The starting design is a nanobody (VHH) that sits against a PqqD family protein from Micromonosporaceae, or possibly one domain of it, mainly through its CDR3 loop. Structures and outcomes here are all computed predictions, not measurements.

Target: MTGAAEPVYRVAPAGTAWRRAGDEIVVLDTTSSVYFGLDRSGALLWTRLVDGATSTELVAALTADTPVPAERAVADVRRFLDALLHHGLIQST

Starting design: QVQLVESGGGSAQPGGSLRLSCAVSGSISNIYSIGWFRQAPGKQRELVARISRRGGSTNYADSVKGRFTISRDNGWNTVYLQSNSLKPEDSAVYYCNVRIPLVGGSAYELYWGQGTQVTVSS

This is the structural model for those sequences.
Amino acid sequence: MTGAAEPVYRVAPAGTAWRRAGDEIVVLDTTSSVYFGLDRSGALLWTRLVDGATSTELVAALTADTPVPAERAVADVRRFLDALLHHGLIQST
Amino acid sequence: QVQLVESGGGSAQPGGSLRLSCAVSGSISNIYSIGWFRQAPGKQRELVARISRRGGSTNYADSVKGRFTISRDNGWNTVYLQSNSLKPEDSAVYYCNVRIPLVGGSAYELYWGQGTQVTVSS
């Protein structure tokens, strides 16, 4: 049995501002002045990332909201996290 | 990487029409949707109409349904808002907005134009 802990992902506390717009979220990277939008599913995941979440927790949240195959949910969450990490909107611990 | 230029604003009489244009340039192959938003003095910016690249589906604010029509050219280089039966409450700055998806995601980059004024006399 592996005891390795999963990384916890969290919204970057510096340089990121955000607000809800309906069921979507608008994010501003204040260091680059680039705006990002998150659709309904992205906003769901973002609200978990505000408090910190593992990939496993994000997959569970997505599948509870939208009935999709588990393999698709895993792939979608991985791509979402990779994109947010690449743009510096989240960090891992 | 995307530039947006609105045009076609101006003054109209009640019941009149204006055709707004949004010229889109830069890296346009990845556009997810193009929309028109408007902002009247003292109010928040609100969606007017949106057209999605995949499937071509449209979405309109209730306040403009049946009066406004969003369309685009075949290359998505220009998006239009045909604004008919104009009312004084349609007076606002109209903004073009583009959403470009991040790779595989439920996240998008958002691009805005500088806006074009529409004024409908009372």

Numbering is sequential along each chain, not an antibody scheme. Binder S106, Y108 and L110 form backbone hydrogen bonds with target D39, G37 and Y35, respectively, running alongside a target strand. Binder L102 rests against target F36 and helix residues A83 and H87, while binder R99 forms a salt bridge with target E24. This design is the first baseline, and only an improvement replaces it.

## Step 1

In the V103→T/Y108→R variant, the predicted interaction with the target is weakened. Binder V103 grazes target R79 and A83, and Y108 lies against target D39. Arginine might seem suited to that aspartate, but the variant has no reliable placement, so its contacts cannot explain the loss.

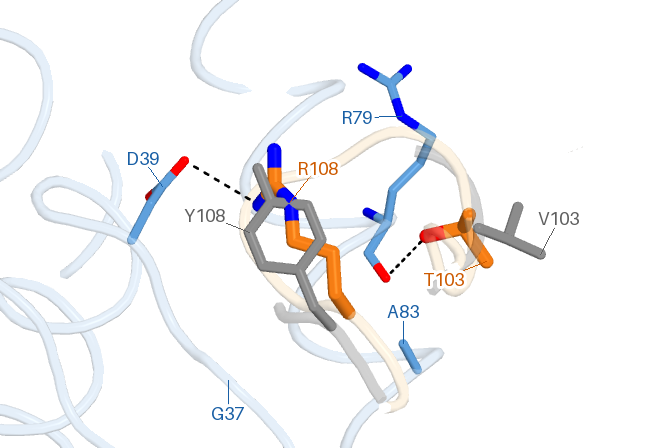
V103→T/Y108→R near target G37, D39, R79 and A83, with old side chains gray, new ones orange and target residues blue. In every panel, a dashed line is a polar contact in that particular model; the text counts only contacts that most of the models share.

## Step 2

According to the prediction, S29→A/E109→R makes the binder better at holding the target. Position 29, in CDR1, makes no lasting contact either way. R109 keeps the glutamate's contact with target F36 and adds V34, plausibly because its longer chain covers more nonpolar surface. Both swaps enter the baseline.

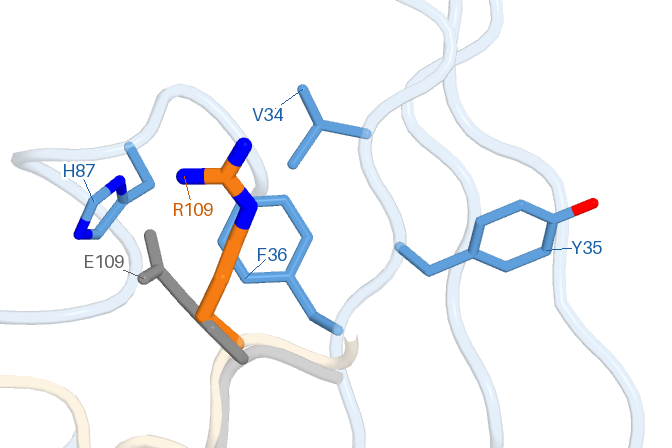
E109→R beside target V34, Y35, F36 and H87.

## Step 3

Y108→V/R109→L makes predicted binding much weaker, and the binder's position becomes uncertain. In the baseline, Y108 bonds to the target G37 backbone and R109 covers target V34 and F36. Shorter, purely aliphatic side chains may support this stretch poorly, though the two effects cannot be separated.

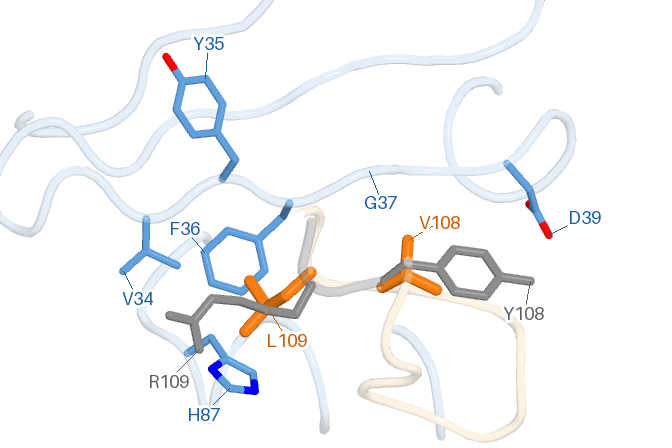
Y108→V/R109→L laid onto the earlier design's pose, by target V34, Y35, F36, G37, D39 and H87.

## Step 4

With R109→L/L110→F, the modelled interaction is greatly weakened. Binder L110 normally nestles among target V26, Y35, F36 and G37, but no dependable arrangement emerges for the variant. Leucine at 109 is shared with the previous step, which casts suspicion on it without isolating it.

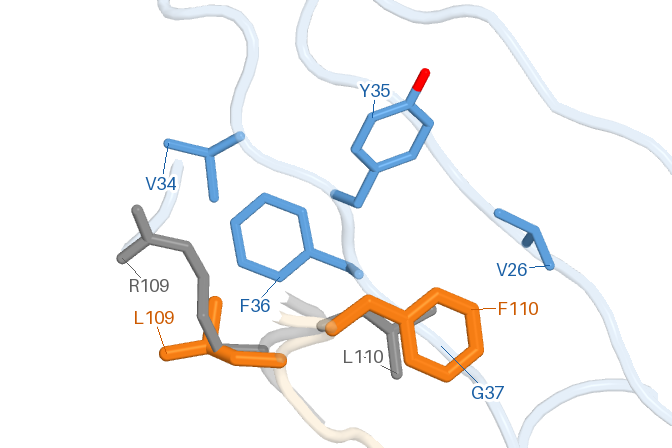
R109→L/L110→F near target V26, V34, Y35, F36 and G37.

## Step 5

The prediction has G104→P/A107→L holding the target better. Binder A107 touches only target F80, whereas leucine reaches F36, L38, F80 and L84, a hydrophobic patch between strand and helix. Filling it is the likeliest source of the gain, although P104, which loses glycine's slight touch on target R79, may stiffen the loop.

Binder V103 settles against target R79, while L102 leaves target A83 and S106 loses a hydrogen bond to target D39. Both swaps are carried forward.

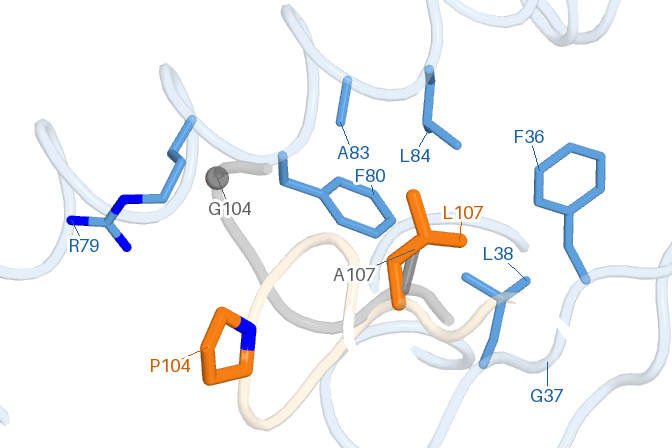
G104→P/A107→L among target F36, G37, L38, R79, F80, A83 and L84.

## Step 6

R50→M/L102→D is expected to make binding much weaker. Methionine removes a salt bridge from R50, in CDR2, to target E24. Binder D102 hydrogen-bonds to target H87 but gives up leucine's contact with F36, which binder R109 now touches. The new bond probably cannot repay the lost ion pair and nonpolar cover.

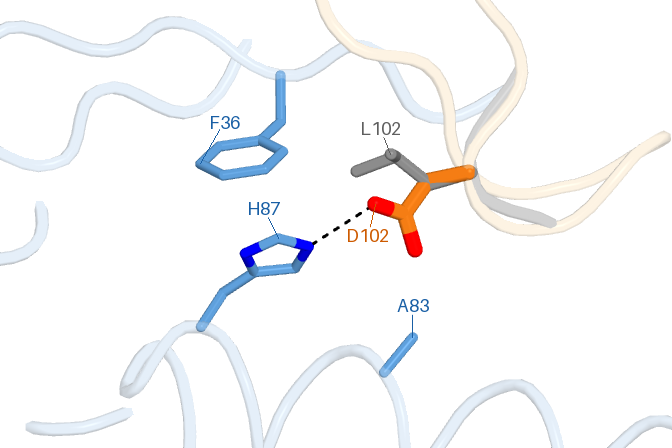
L102→D near target F36, A83 and H87.

## Step 7

In the R99→A/Y108→F variant, the computed interaction is essentially preserved, and the baseline stays. Alanine drops the salt bridge to target E24. Binder F108 keeps the backbone bond to target G37 and lies over G37 and D39, and the binder's own F37 meets target V26. Either the bridge and the tyrosine hydroxyl matter little here, or the new contacts compensate.

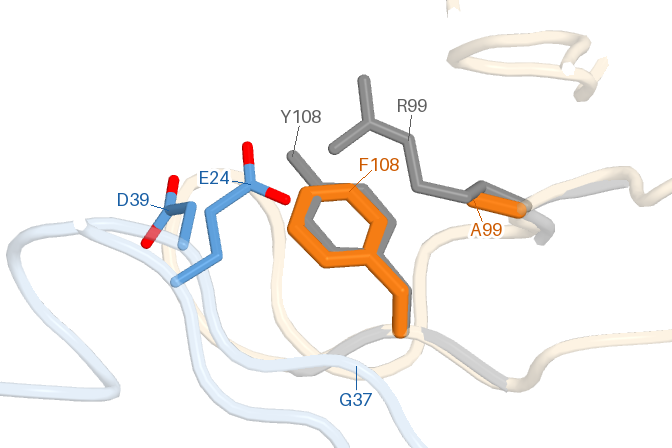
R99→A/Y108→F near target E24, G37 and D39.

## Step 8

By the prediction, R99→K/L102→M/Y108→F/L110→Q leaves the binder far worse at holding the target. Binder K99, M102 and F108 retain their predecessors' partners, and V103 gains target F80. Q110 loses target V26 but adds a hydrogen bond to the F36 backbone. These modest changes do not explain so large a drop.

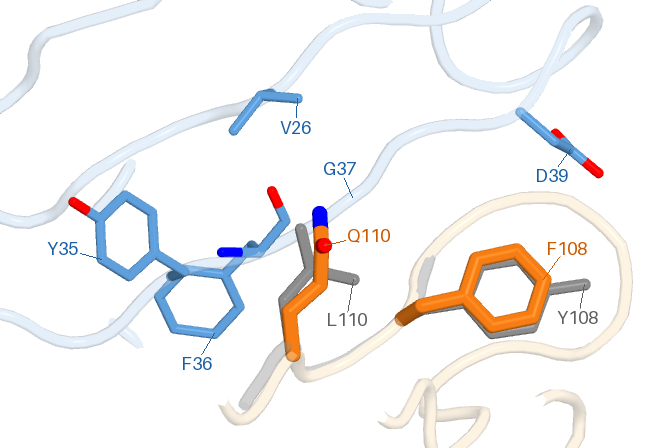
Y108→F/L110→Q against target V26, Y35, F36, G37 and D39.

## Step 9

L107→D/R109→K makes modelled binding much weaker, with no trustworthy binding geometry. Lysine keeps the charge of binder R109, which touches target V34. Aspartate seems the harsher swap: in leucine's place among target F36, L38, F80 and L84, a carboxylate would shed water without finding a partner.

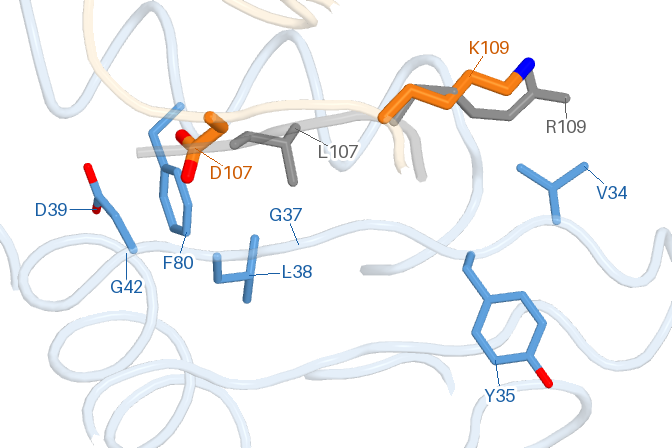
L107→D/R109→K near target V34, Y35, G37, L38, D39, G42 and F80.

## Step 10

With S106→A/L107→R/Y108→N/L110→Y, the predicted interaction is sharply weakened, and the complex cannot be placed with confidence. These swaps alter every binder residue that pairs with target Y35, G37 and D39, and aim a charge at the hydrophobic patch. No single one can be blamed.

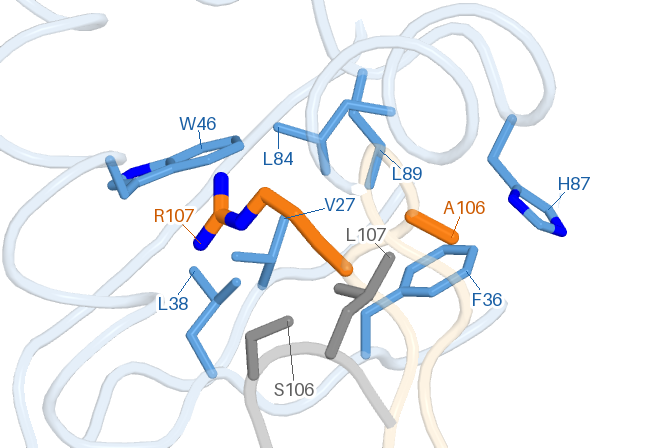
S106→A/L107→R laid onto the earlier design's pose, with target V27, F36, L38, W46, L84, H87 and L89.

## Step 11

According to the model, V103→Q/Y108→E makes the binder far worse at holding the target. Q103 adds target A83 to its contact with R79. E108 keeps its backbone bond but no longer lies against target D39, perhaps through charge repulsion. The neighbors loosen too: binder S106 loses its backbone pairing with D39, and L107 leaves target F80.

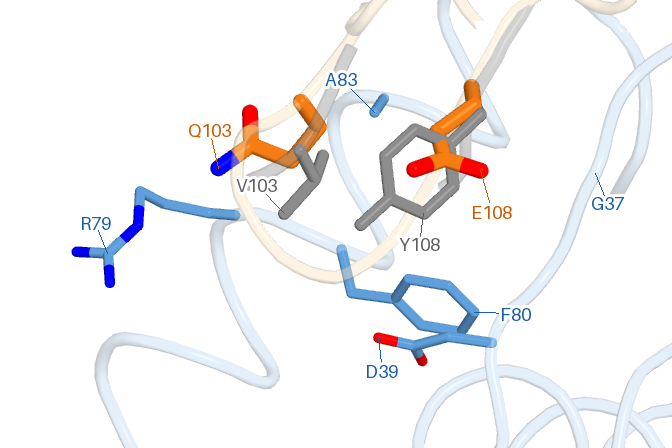
V103→Q/Y108→E near target G37, D39, R79, F80 and A83.

## Step 12

G105→N/L110→V makes predicted binding weaker. Binder N105 only brushes target D39 and S41, as glycine does. V110 keeps its backbone bond but loses target V26 and G37. Although binder R109 gains a bond to the target Y35 backbone, L107 slips off target F80, suggesting a less well seated loop.

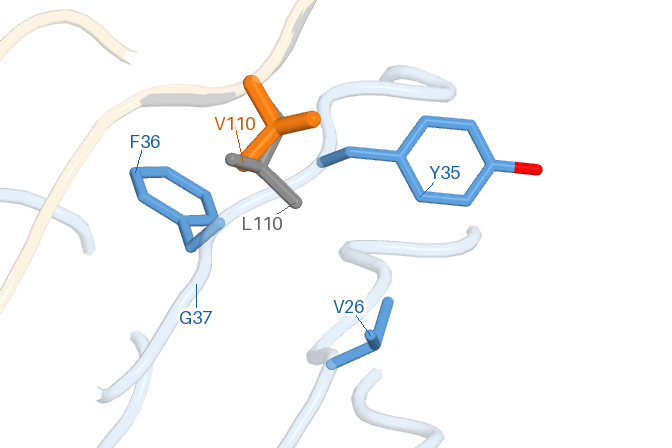
L110→V beside target V26, Y35, F36 and G37.

## Step 13

In the R99→F/Y108→F variant, the modelled interaction is about the same, so the baseline stands. Binder F99 trades the salt bridge with target E24 for contact with G37, and F108 behaves as in step 7. Binder L110 loses target V26 and G37, while binder F37 and R109 pick up target V26 and F36, respectively. Again, the bridge from 99 looks replaceable.

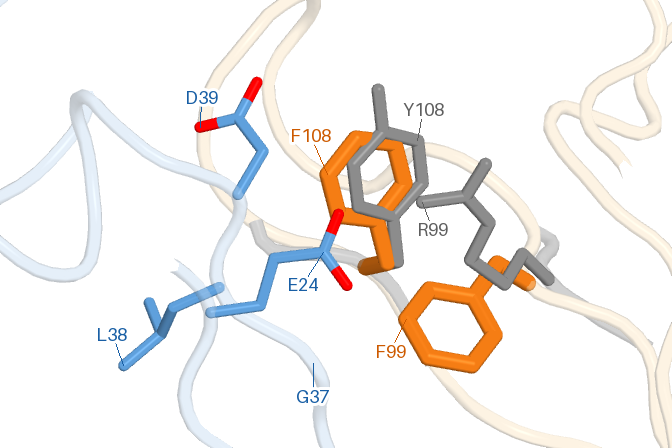
R99→F/Y108→F near target E24, G37, L38 and D39.

## Step 14

The prediction finds L107→K/L110→G far worse at holding the target and offers no credible placement. Lysine brings a charge to the patch that binder L107 fills, while glycine removes the side chain lying along target Y35 to G37 and adds flexibility. Either could be costly.

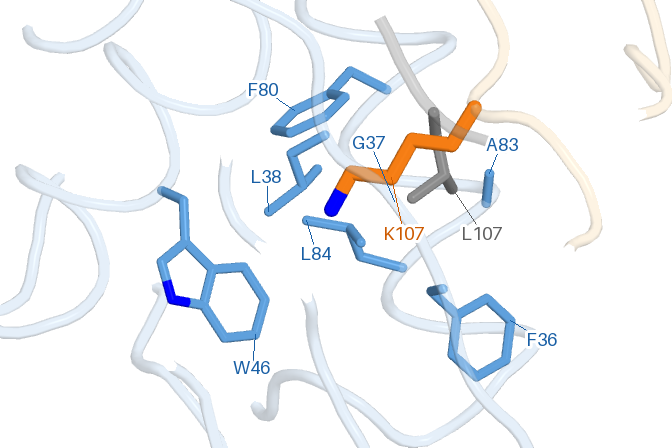
L107→K laid onto the earlier design's pose, among target F36, G37, L38, W46, F80, A83 and L84.

## Step 15

Y108→K/R109→L makes computed binding much weaker. Binder K108 keeps its backbone bond and forms a salt bridge with target D39, L109 shifts from target V34 to F36, and binder R50 loses its bridge to target E24. The new ion pair evidently does not offset the other changes, including loss of the aromatic ring.

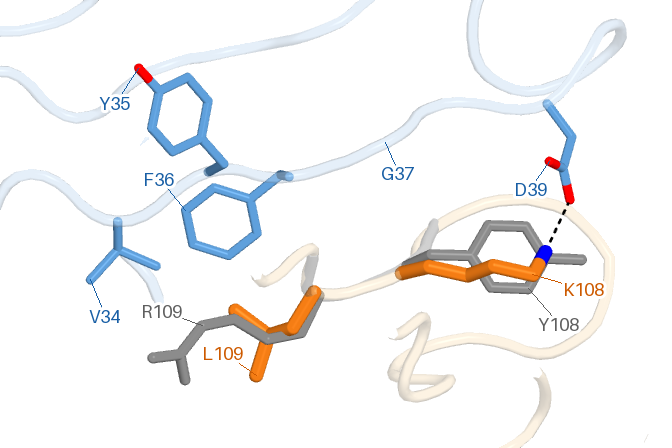
Y108→K/R109→L along target V34, Y35, F36, G37 and D39.

## Step 16

With Y32→D/S52→Y/R53→A/L102→I, the predicted interaction is strengthened. Positions 32, in CDR1, and 52 and 53, in CDR2, have no persistent contact before or after, and I102 meets target F36 and H87 just as leucine does. The contacts leave the gain unexplained. All four swaps join the baseline.

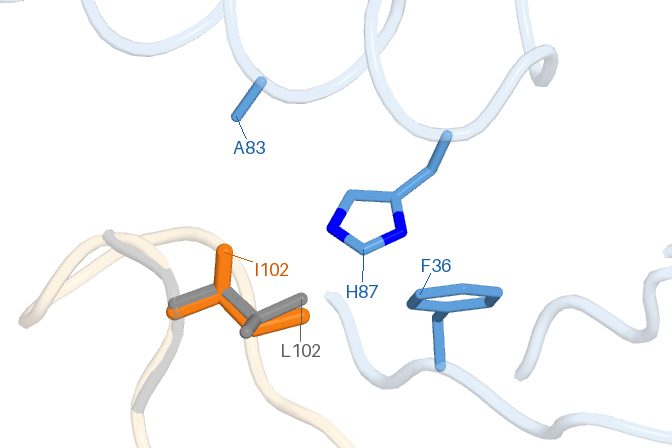
L102→I near target F36, A83 and H87.

## Step 17

According to the prediction, S106→T/L110→F makes the binder worse at holding the target. Both backbone bonds survive. Binder T106 touches target S41 and G42 as well as F80, while F110 loses target V26. The added bulk may crowd the paired backbones.

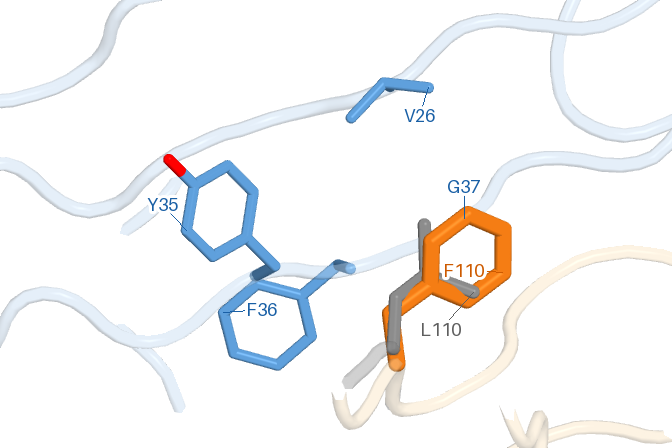
L110→F against target V26, Y35, F36 and G37.

## Step 18

S106→G/L110→D makes predicted binding stronger. Binder G106 gives up target F80 but keeps its backbone pairing with target D39 and gains another hydrogen bond to that residue, as does binder Y108. Glycine may let the loop close more snugly there.

D110 loses target V26 and G37 yet still pairs with Y35 and touches Y35 and F36, so this position apparently need not be hydrophobic. Both swaps are kept, with neither's share isolated.

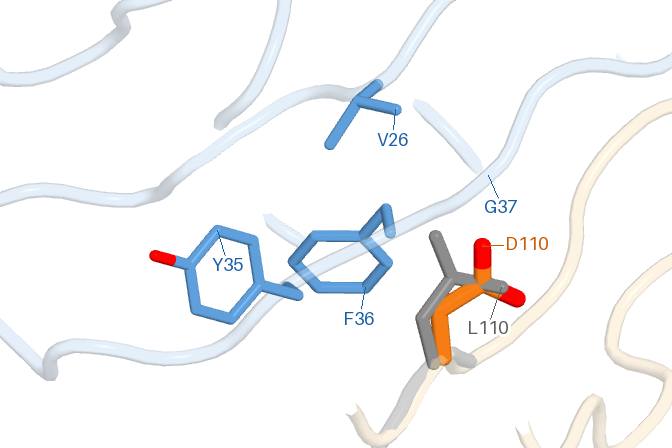
L110→D beside target V26, Y35, F36 and G37.

## What the target asks of a binder

The best design combines steps 2, 5, 16 and 18, and is predicted to bind far better than the start, with a confidently modelled interface.

Final design: QVQLVESGGGSAQPGGSLRLSCAVSGSIANIDSIGWFRQAPGKQRELVARIYARGGSTNYADSVKGRFTISRDNGWNTVYLQSNSLKPEDSAVYYCNVRIPIVPGGLYRDYWGQGTQVTVSS

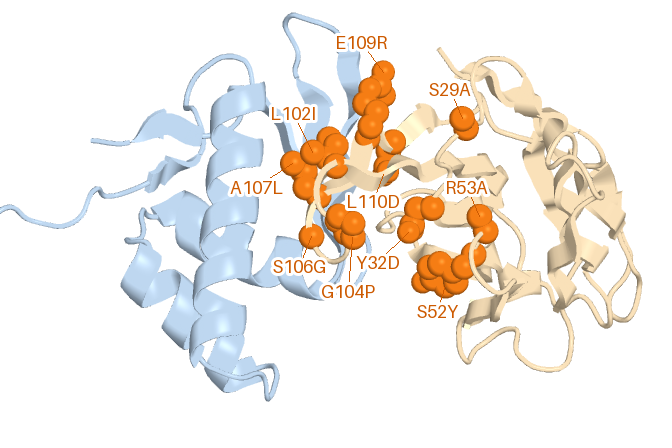
The final complex, with the target pale blue, the binder pale orange and side chains that differ from the start as orange spheres.

The predictions favor a CDR3 whose positions 106, 108 and 110 pair through the backbone with target D39, G37 and Y35. Onto this frame they favor leucine at 107, set among target F36, L38, F80, A83 and L84, and isoleucine or leucine at 102, against target F36 and H87. They also prefer an aromatic ring at 108 and arginine at 109, beside target V34 and Y35. Glycine at 106 and aspartate at 110 do well as a pair.

Binder R50 and R99 both reach target E24, though R99 appears dispensable alongside F108. At the edges, binder V103 touches target R79, and framework residues Q44 and W112 meet target R20 and Y35.

The predictions disfavor a charge at 107, a nonaromatic residue at 108, leucine at 109 and, on thinner evidence, aspartate at 102. Each was tried only alongside other swaps, so these are patterns rather than isolated effects.